Nanobody against bacterial dihydroneopterin aldolase: working through the substitutions

The target is 7,8-dihydroneopterin aldolase from bacteria, an enzyme of folate biosynthesis; the chain used here may be one domain of it. The binder is a nanobody, a single antibody domain that recognises its target mainly through three loops, CDR1, CDR2 and CDR3. Everything below, structures and effects on binding alike, is computed from models, and none of it has been tested at the bench.

Target sequence: MTNSLTIVTVSEDVSSLHSNSTTRLRLNDLRVHGLHGVYEEERISGNEFSIDVELEGDFAIAIKTDAIEHSVDIDQVATLVCDINRHNQFHLIESFADAIGRSLLHRFPILSQVIVRVTKLTLVRLESVRSSTAEVTVRRP
Starting nanobody: EVQLVESGGGVVQPGGSLRLSCVASRIIVGTYGTAWYRQTPGNQRDWLATIFQGGGTRYADSVKGRFTVSRDNAKNTVYLQMNSLRPEDTALYYCRDFPGGYWGQGTLVTVSS

Structure prediction before any mutation:
Amino acid sequence: MTNSLTIVTVSEDVSSLHSNSTTRLRLNDLRVHGLHGVYEEERISGNEFSIDVELEGDFAIAIKTDAIEHSVDIDQVATLVCDINRHNQFHLIESFADAIGRSLLHRFPILSQVIVRVTKLTLVRLESVRSSTAEVTVRRP
Amino acid sequence: EVQLVESGGGVVQPGGSLRLSCVASRIIVGTYGTAWYRQTPGNQRDWLATIFQGGGTRYADSVKGRFTVSRDNAKNTVYLQMNSLRPEDTALYYCRDFPGGYWGQGTLVTVSS
């Protein structure tokens, strides 16, 4: 008498094992000096910005494999943000944020949505305000 | 999809000149900054020059004074005028905008005697 062992073979699609989770990666407080602003003097001397990026996508394979090549390399995200900062002069921080979000979606097909916050830390003509922030959400069409 | 297409490369003797073109489709040149890069085999792409939305320019030290970036909005085109070319300027040349970010096939410049 004894052990009645039922061996249940669980045959699940790998994608279904990870279908119940949502993954977001964030790059927080990336500091850049950028030539962005409504006033020409700002586009000559620049302003200080803090950039936050939130990446949403399907990371199921990366989670299973624990391999960076199946995920989004945050160093590459930071490099792209810094390139956009270096090679553009935006008037509006929302334009700066939009450009970052669209570039990240284009660069990383795994992503479904990018949220970008650009905080302008140096407000030239409004001393009673510590900072201003634009937040832009970019999704695939 | 949106593409920036490079052209104007060729073979030139040292000291010579070439003008590269970067023609945009489905976007308006000047909406974003446009940057020129070059790449030699086995190496990373090197930044050369940028023209900003407002027309201001920046150059890498290696090309300052020899290369000039400009924009013609009527032709939806960004140019790279390359003067006083040297053998070390031999490379595949690319243009890029943001957020487009695509690397095209580039245009080959060969500087040899």

Numbering simply counts along each chain, so it won't match the usual antibody schemes. The site on the target is made of helix residues D83, I84, R86, H87, A99, R102, S103 and H106, plus loop residues L35, N88, Q89 and F90. It is a mixed surface: greasy spots at I84, A99 and F90, an acid at D83, arginines at R86 and R102, and polar groups in between. Each mutant below is built on the best design so far and compared with it. Try guessing each result from the substitution before reading on.

1. The first mutant has a single substitution in CDR2, F to P at position 52. It ranks far lower than the starting design, which stays the best design so far. In the starting model, the binder's F52 lies against the target's H87, N88 and Q89. With P52 the model offers no binding pose that can be trusted, so there are no new contacts to read. A likely reason is that proline is smaller and has no aromatic ring to cover those three residues.

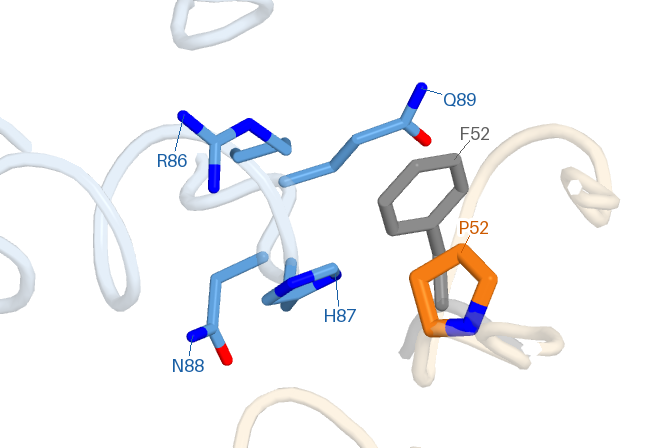
Close-up of F to P at position 52, laid onto the earlier design's pose, with the old side chain in gray, the new one in orange and target residues R86, H87, N88 and Q89 in blue. Here and below, any dashes link polar atoms that lie close in one sampled model; only those that persist from model to model count as bonds in the text.

2. Next is G to Y at position 100, in CDR3. This mutant comes out ahead in the prediction, by a plain margin, and becomes the best design so far. G100 had only a backbone hydrogen bond to the target's H106. Y100 gives that up, but its side chain now lies against R102, S103 and H106. Nearby, F52 picks up L35 and P99 picks up I84, while F98 loses I84 and P99 loses its side-chain contact with S103. The gain probably comes from a large aromatic side chain filling space that glycine left open.

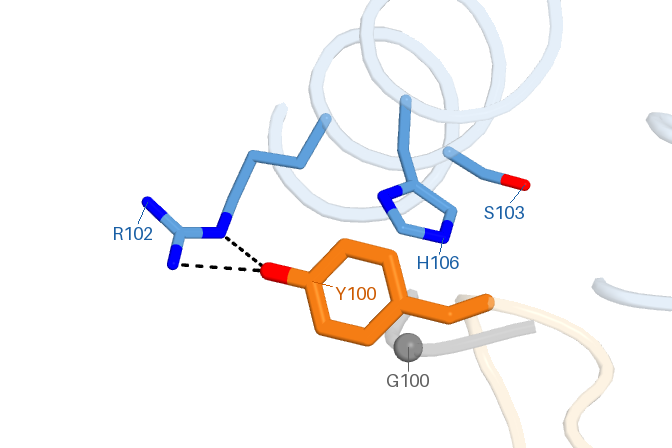
Close-up of G to Y at position 100, with target residues R102, S103 and H106.

3. This mutant pairs F to W at position 52 in CDR2 with R to H at position 96 in CDR3. It falls far behind in the prediction, and the best design so far keeps its place. Before the change, F52 touches L35, H87, N88 and Q89 on the target, and R96 forms a salt bridge with D83. Neither new residue gets a dependable pose. Tryptophan is bulkier than phenylalanine and may not fit, but the pair can't show how much each substitution costs.

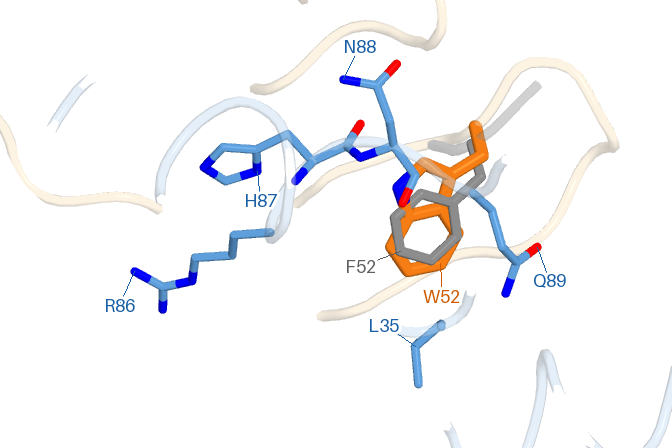
Close-up of F to W at position 52, laid onto the earlier design's pose, with target residues L35, R86, H87, N88 and Q89.

4. Here the substitution is T to G at position 50, in CDR2. The mutant ranks far lower, and the best design so far is unchanged. T50 both hydrogen-bonds to the target's H87 and rests against it. Glycine has no side chain to do either job, which probably explains much of the drop. The model finds no reliable pose for this mutant, so the replacement contacts can't be judged.

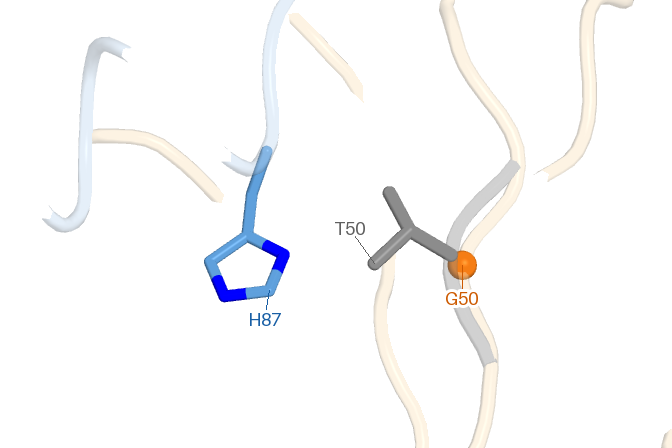
Close-up of T to G at position 50, laid onto the earlier design's pose, with target residue H87.

5. Two neighbours in CDR3 change together: F to R at position 98 and P to N at position 99. In the prediction the mutant comes out far behind, and it is not carried forward. F98 had been lying against D83 and H87, while P99 touched I84 and A99 and made a backbone hydrogen bond to S103. No trustworthy pose emerges with R98 and N99. Both substitutions replace nonpolar side chains with polar ones, which may suit this part of the site poorly, though the blame can't be divided between them.

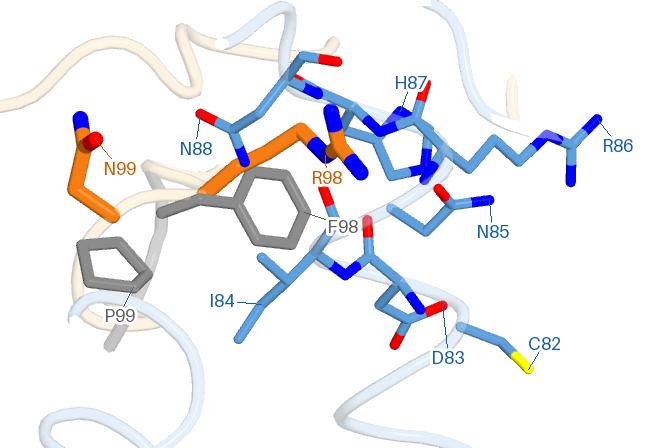
Close-up of F to R at position 98 and P to N at position 99, laid onto the earlier design's pose, with target residues C82, D83, I84, N85, R86, H87 and N88.

6. This mutant joins Y to T at position 32 in CDR1 with Y to R at position 100 in CDR3. It ranks far lower, so the best design so far stands. Y32 had covered the target's F90, but T32 manages only a slight contact with N88. Y100 had lain against R102, S103 and H106, and R100 keeps just a faint touch on S103 and H106. Two aromatic rings are lost at once, and the new arginine brings positive charge near the target's own R102; either could contribute.

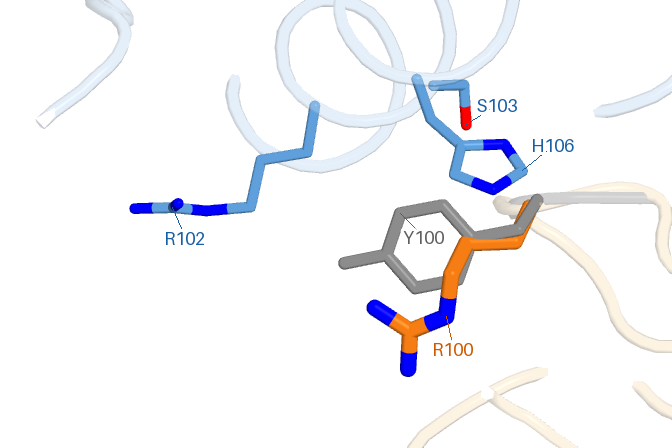
Close-up of Y to R at position 100, with target residues R102, S103 and H106.

7. Position 32 changes alone this time, Y to E. The mutant lands far behind in the prediction and is dropped. Y32 sits in CDR1 against the target's F90, an aromatic partner. The model gives E32 no pose worth trusting. Glutamate is charged and has no ring, so it is probably a poor match for F90, and here no second substitution shares the blame.

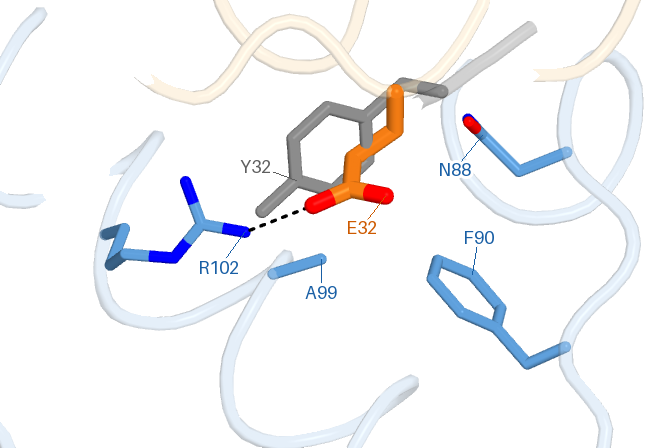
Close-up of Y to E at position 32, with target residues N88, F90, A99 and R102.

8. Now Y to F at position 32 comes with Y to G at position 100. The pair ranks lower, plainly though not drastically, and the best design so far remains. F32 still covers F90 and also reaches A99. G100 has only marginal contact with L80 and R107, in place of Y100's contacts with R102, S103 and H106. The losses spread: R96 no longer bridges to D83, and P99 loses A99 and its backbone hydrogen bond to S103. The contacts point towards the missing side chain at position 100, but the pairing leaves that unproven.

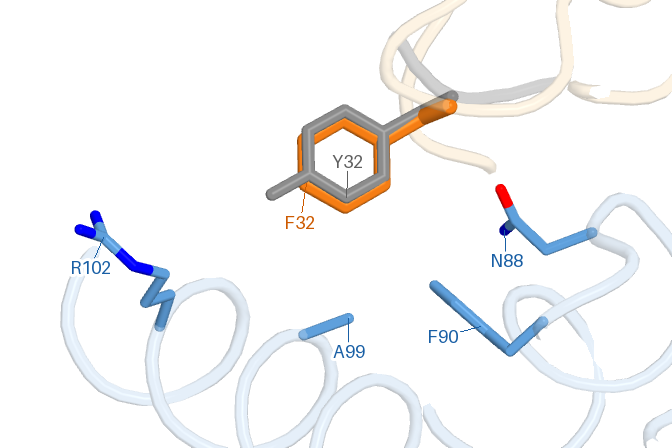
Close-up of Y to F at position 32, with target residues N88, F90, A99 and R102.

9. The next substitution is G to S at position 33, in CDR1. It looks mild, yet the mutant ranks far lower and goes no further. G33 offers the target no side chain; its contribution is a backbone hydrogen bond to N88. With S33 there is no confident placement, so the fate of that bond is unknown. Perhaps even a small added side chain is too much here.

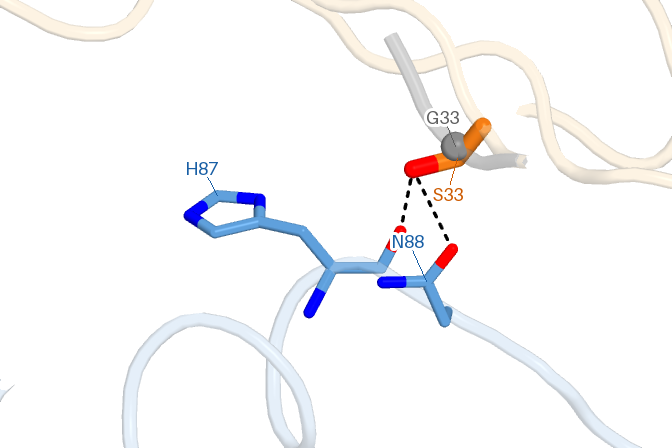
Close-up of G to S at position 33, with target residues H87 and N88.

10. In CDR2, Q to N at position 53 shortens the side chain while keeping its amide group. The mutant comes out far behind in the prediction, leaving the best design so far in place. The side chain of Q53 hydrogen-bonds to N88 and to the backbone of Q89, and also rests against N88. N53 keeps only the bond to the Q89 backbone. The chemistry is the same but the reach is shorter, which likely explains why the contacts with N88 vanish.

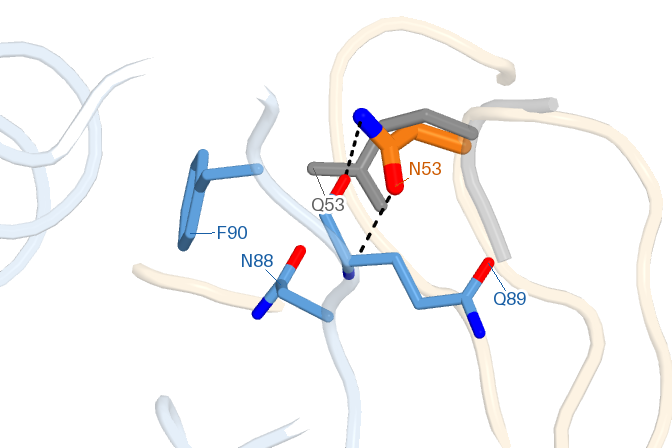
Close-up of Q to N at position 53, with target residues N88, Q89 and F90.

11. Position 50 returns with T to V, a swap that keeps the side chain's size nearly constant. This mutant ranks lower by a plain margin, so T50 stays. V50 still rests against the target's H87, but the hydrogen bond to H87 is gone. Valine has no hydroxyl group, so the lost polarity is the likely cause. The fall is smaller than with G50, which lacks the side chain altogether.

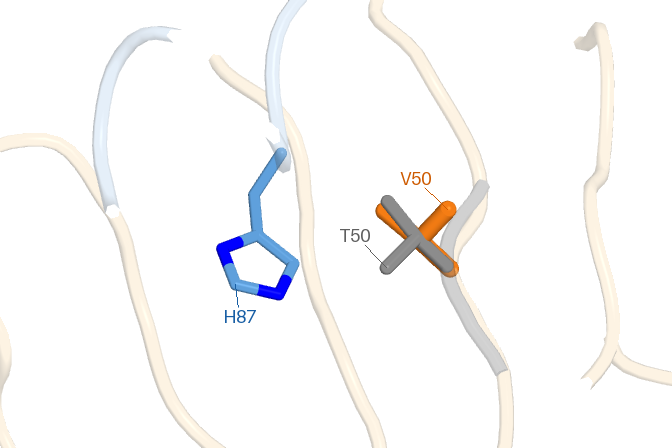
Close-up of T to V at position 50, with target residue H87.

12. Two CDR3 substitutions arrive together: P to M at position 99 and Y to Q at position 102. The mutant comes out level with the best design so far, which is kept. M99 touches I84, A99 and S103, though the backbone hydrogen bond to S103 disappears. Y102 had hydrogen-bonded to H106 and lain against it; Q102 has no lasting contact with the target. Y100 also lets go of R102. The contacts alone don't explain why so many losses leave the ranking unmoved. M99 may be compensating, but the pair can't confirm it.

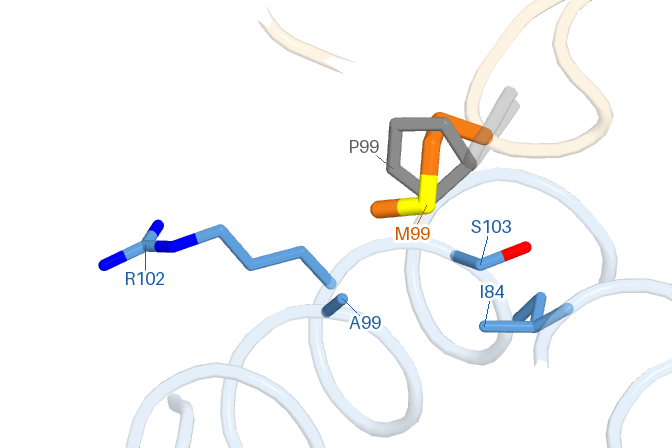
Close-up of P to M at position 99, with target residues I84, A99, R102 and S103.

13. This mutant moves a hydroxyl group off one ring and onto another: Y to F at position 32 and F to Y at position 52. It ranks plainly lower, and the best design so far holds. F32 still covers F90, and Y52 still touches L35, H87, N88 and Q89. The only listed loss is elsewhere, where Y100 no longer contacts R102. That is thin evidence for a reason, and the two substitutions can't be told apart.

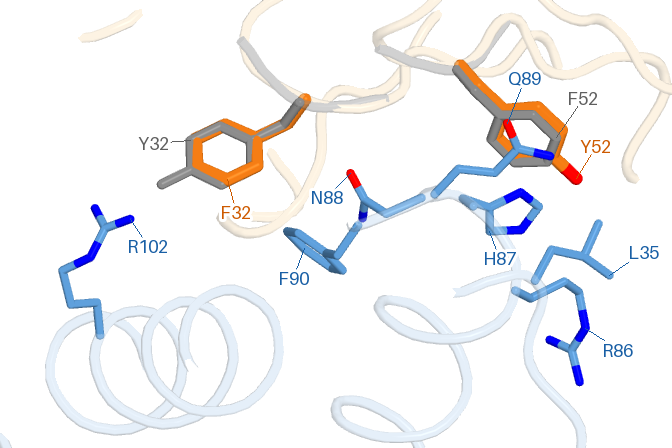
Close-up of F to Y at position 52 and Y to F at position 32, with target residues L35, R86, H87, N88, Q89, F90 and R102.

14. At position 98 in CDR3, F to Q is tried alone. The mutant falls behind in the prediction, by a plain margin, and is set aside. F98 lies against both D83 and H87, whereas Q98 holds on to H87 only. Glutamine is polar and has no aromatic ring, so it probably covers this patch less well.

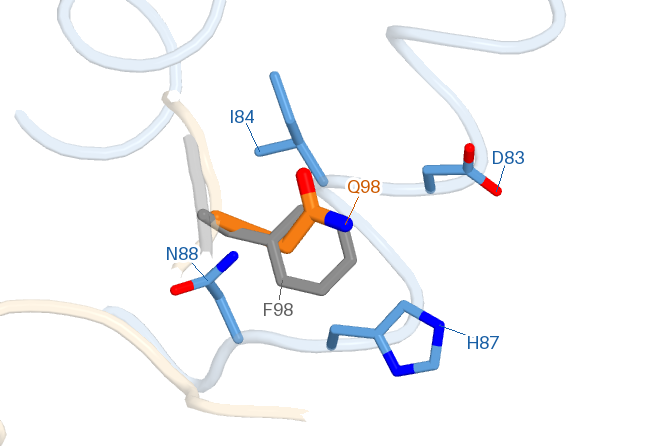
Close-up of F to Q at position 98, with target residues D83, I84, H87 and N88.

15. R to H at position 96, seen earlier beside W52, now stands alone. It ranks lower, plainly but not by the large margin of that pair, and R96 is retained. The salt bridge to the target's D83 is lost, and H96 finds no stable partner. P99 gains a contact with S103, which evidently doesn't make up for it. Arginine's firm positive charge suits an acid, and histidine is a weaker stand-in.

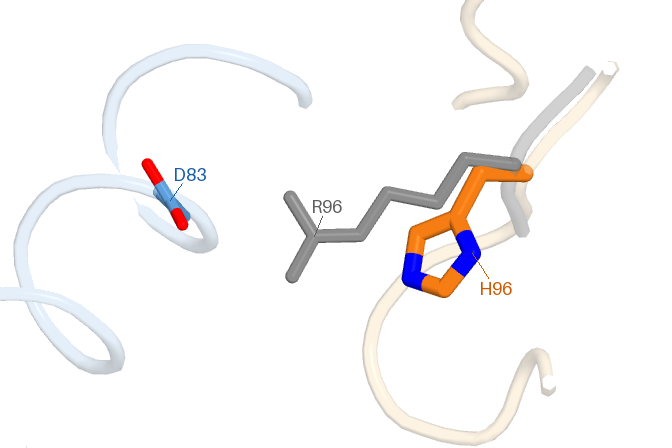
Close-up of R to H at position 96, with target residue D83.

16. Y to N at position 100 tests the earlier tyrosine with a smaller polar residue. The mutant comes out behind, again plainly, and Y100 stays. All of Y100's contacts, with R102, S103 and H106, go missing, and N100 has no steady contact of its own. P99 picks up S103 in partial exchange. The loss of size and of the aromatic ring is the likely reason.

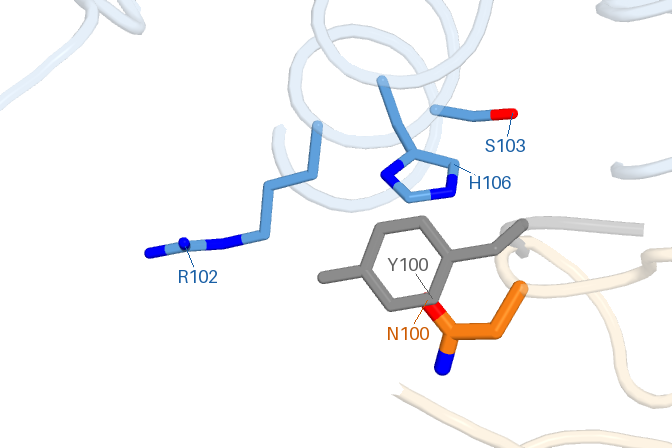
Close-up of Y to N at position 100, with target residues R102, S103 and H106.

17. Y to V at position 32 joins R to N at position 96. This mutant ranks far lower, and the best design so far is untouched. V32 loses F90 and has only a glancing contact with N88. N96 is uncharged and makes no lasting contact, so the salt bridge to D83 is gone. Y100 also loses R102 and H106. An aromatic contact and a charge pair disappear together, so the drop can't be assigned to either one.

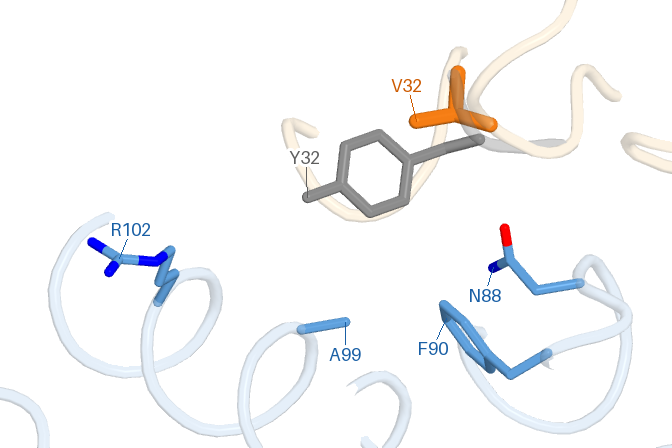
Close-up of Y to V at position 32, with target residues N88, F90, A99 and R102.

18. Finally, G to S at position 30 in CDR1 is combined with P to L at position 99 in CDR3. The mutant comes out ahead in the prediction, by a plain margin, and becomes the best design so far. S30, like G30, makes no steady contact with the target. L99 keeps A99 and the backbone hydrogen bond to S103 but gives up I84. Elsewhere, F98 gains a backbone hydrogen bond to N88, while Y37 loses its hydrogen bond to H87. That new bond may help, but which substitution earns the gain is not settled.

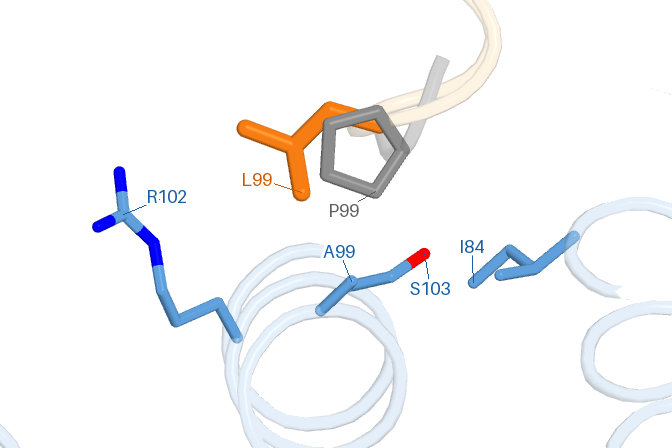
Close-up of P to L at position 99, with target residues I84, A99, R102 and S103.

That last mutant is the overall best. It carries Y100, S30 and L99, and it ranks far higher than the starting design in the prediction.

Final nanobody: EVQLVESGGGVVQPGGSLRLSCVASRIIVSTYGTAWYRQTPGNQRDWLATIFQGGGTRYADSVKGRFTVSRDNAKNTVYLQMNSLRPEDTALYYCRDFLYGYWGQGTLVTVSS

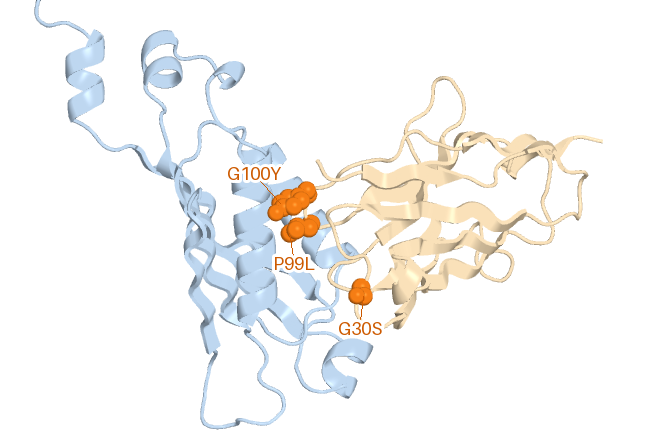
The whole final complex, with the target in pale blue, the binder in pale orange and the side chains that differ from the start shown as orange spheres.

What this target wants from a binder, as far as the predictions favor anything:

Around H87, N88 and Q89, CDR2 does close work. Position 50 favors threonine, which combines a hydrogen bond to H87 with contact against it. Position 53 favors glutamine, long enough to reach both N88 and the Q89 backbone. Position 52 favors phenylalanine: proline does badly alone, while tryptophan and tyrosine fall behind only in pairs, so the case against them is weaker.

In CDR1, position 32 favors an aromatic side chain against F90. Glutamate fails there by itself; threonine and valine fail in company. Phenylalanine keeps the contact, but has not been tried alone. Position 33 is best left as glycine.

In CDR3, position 96 favors arginine to pair with D83, and position 98 favors phenylalanine over polar replacements. Position 100 favors tyrosine against R102, S103 and H106, ahead of glycine and asparagine. Position 99 seems to accept nonpolar side chains, with leucine in the final design, though every substitution there had a partner. Positions 30 and 102 remain open for the same reason.

The things to avoid are shortening a side chain that already makes a polar contact, removing the charge opposite D83, and putting small or polar residues where an aromatic ring covers the surface. Matching contacts are no guarantee either: some mutants keep most of theirs and still rank lower.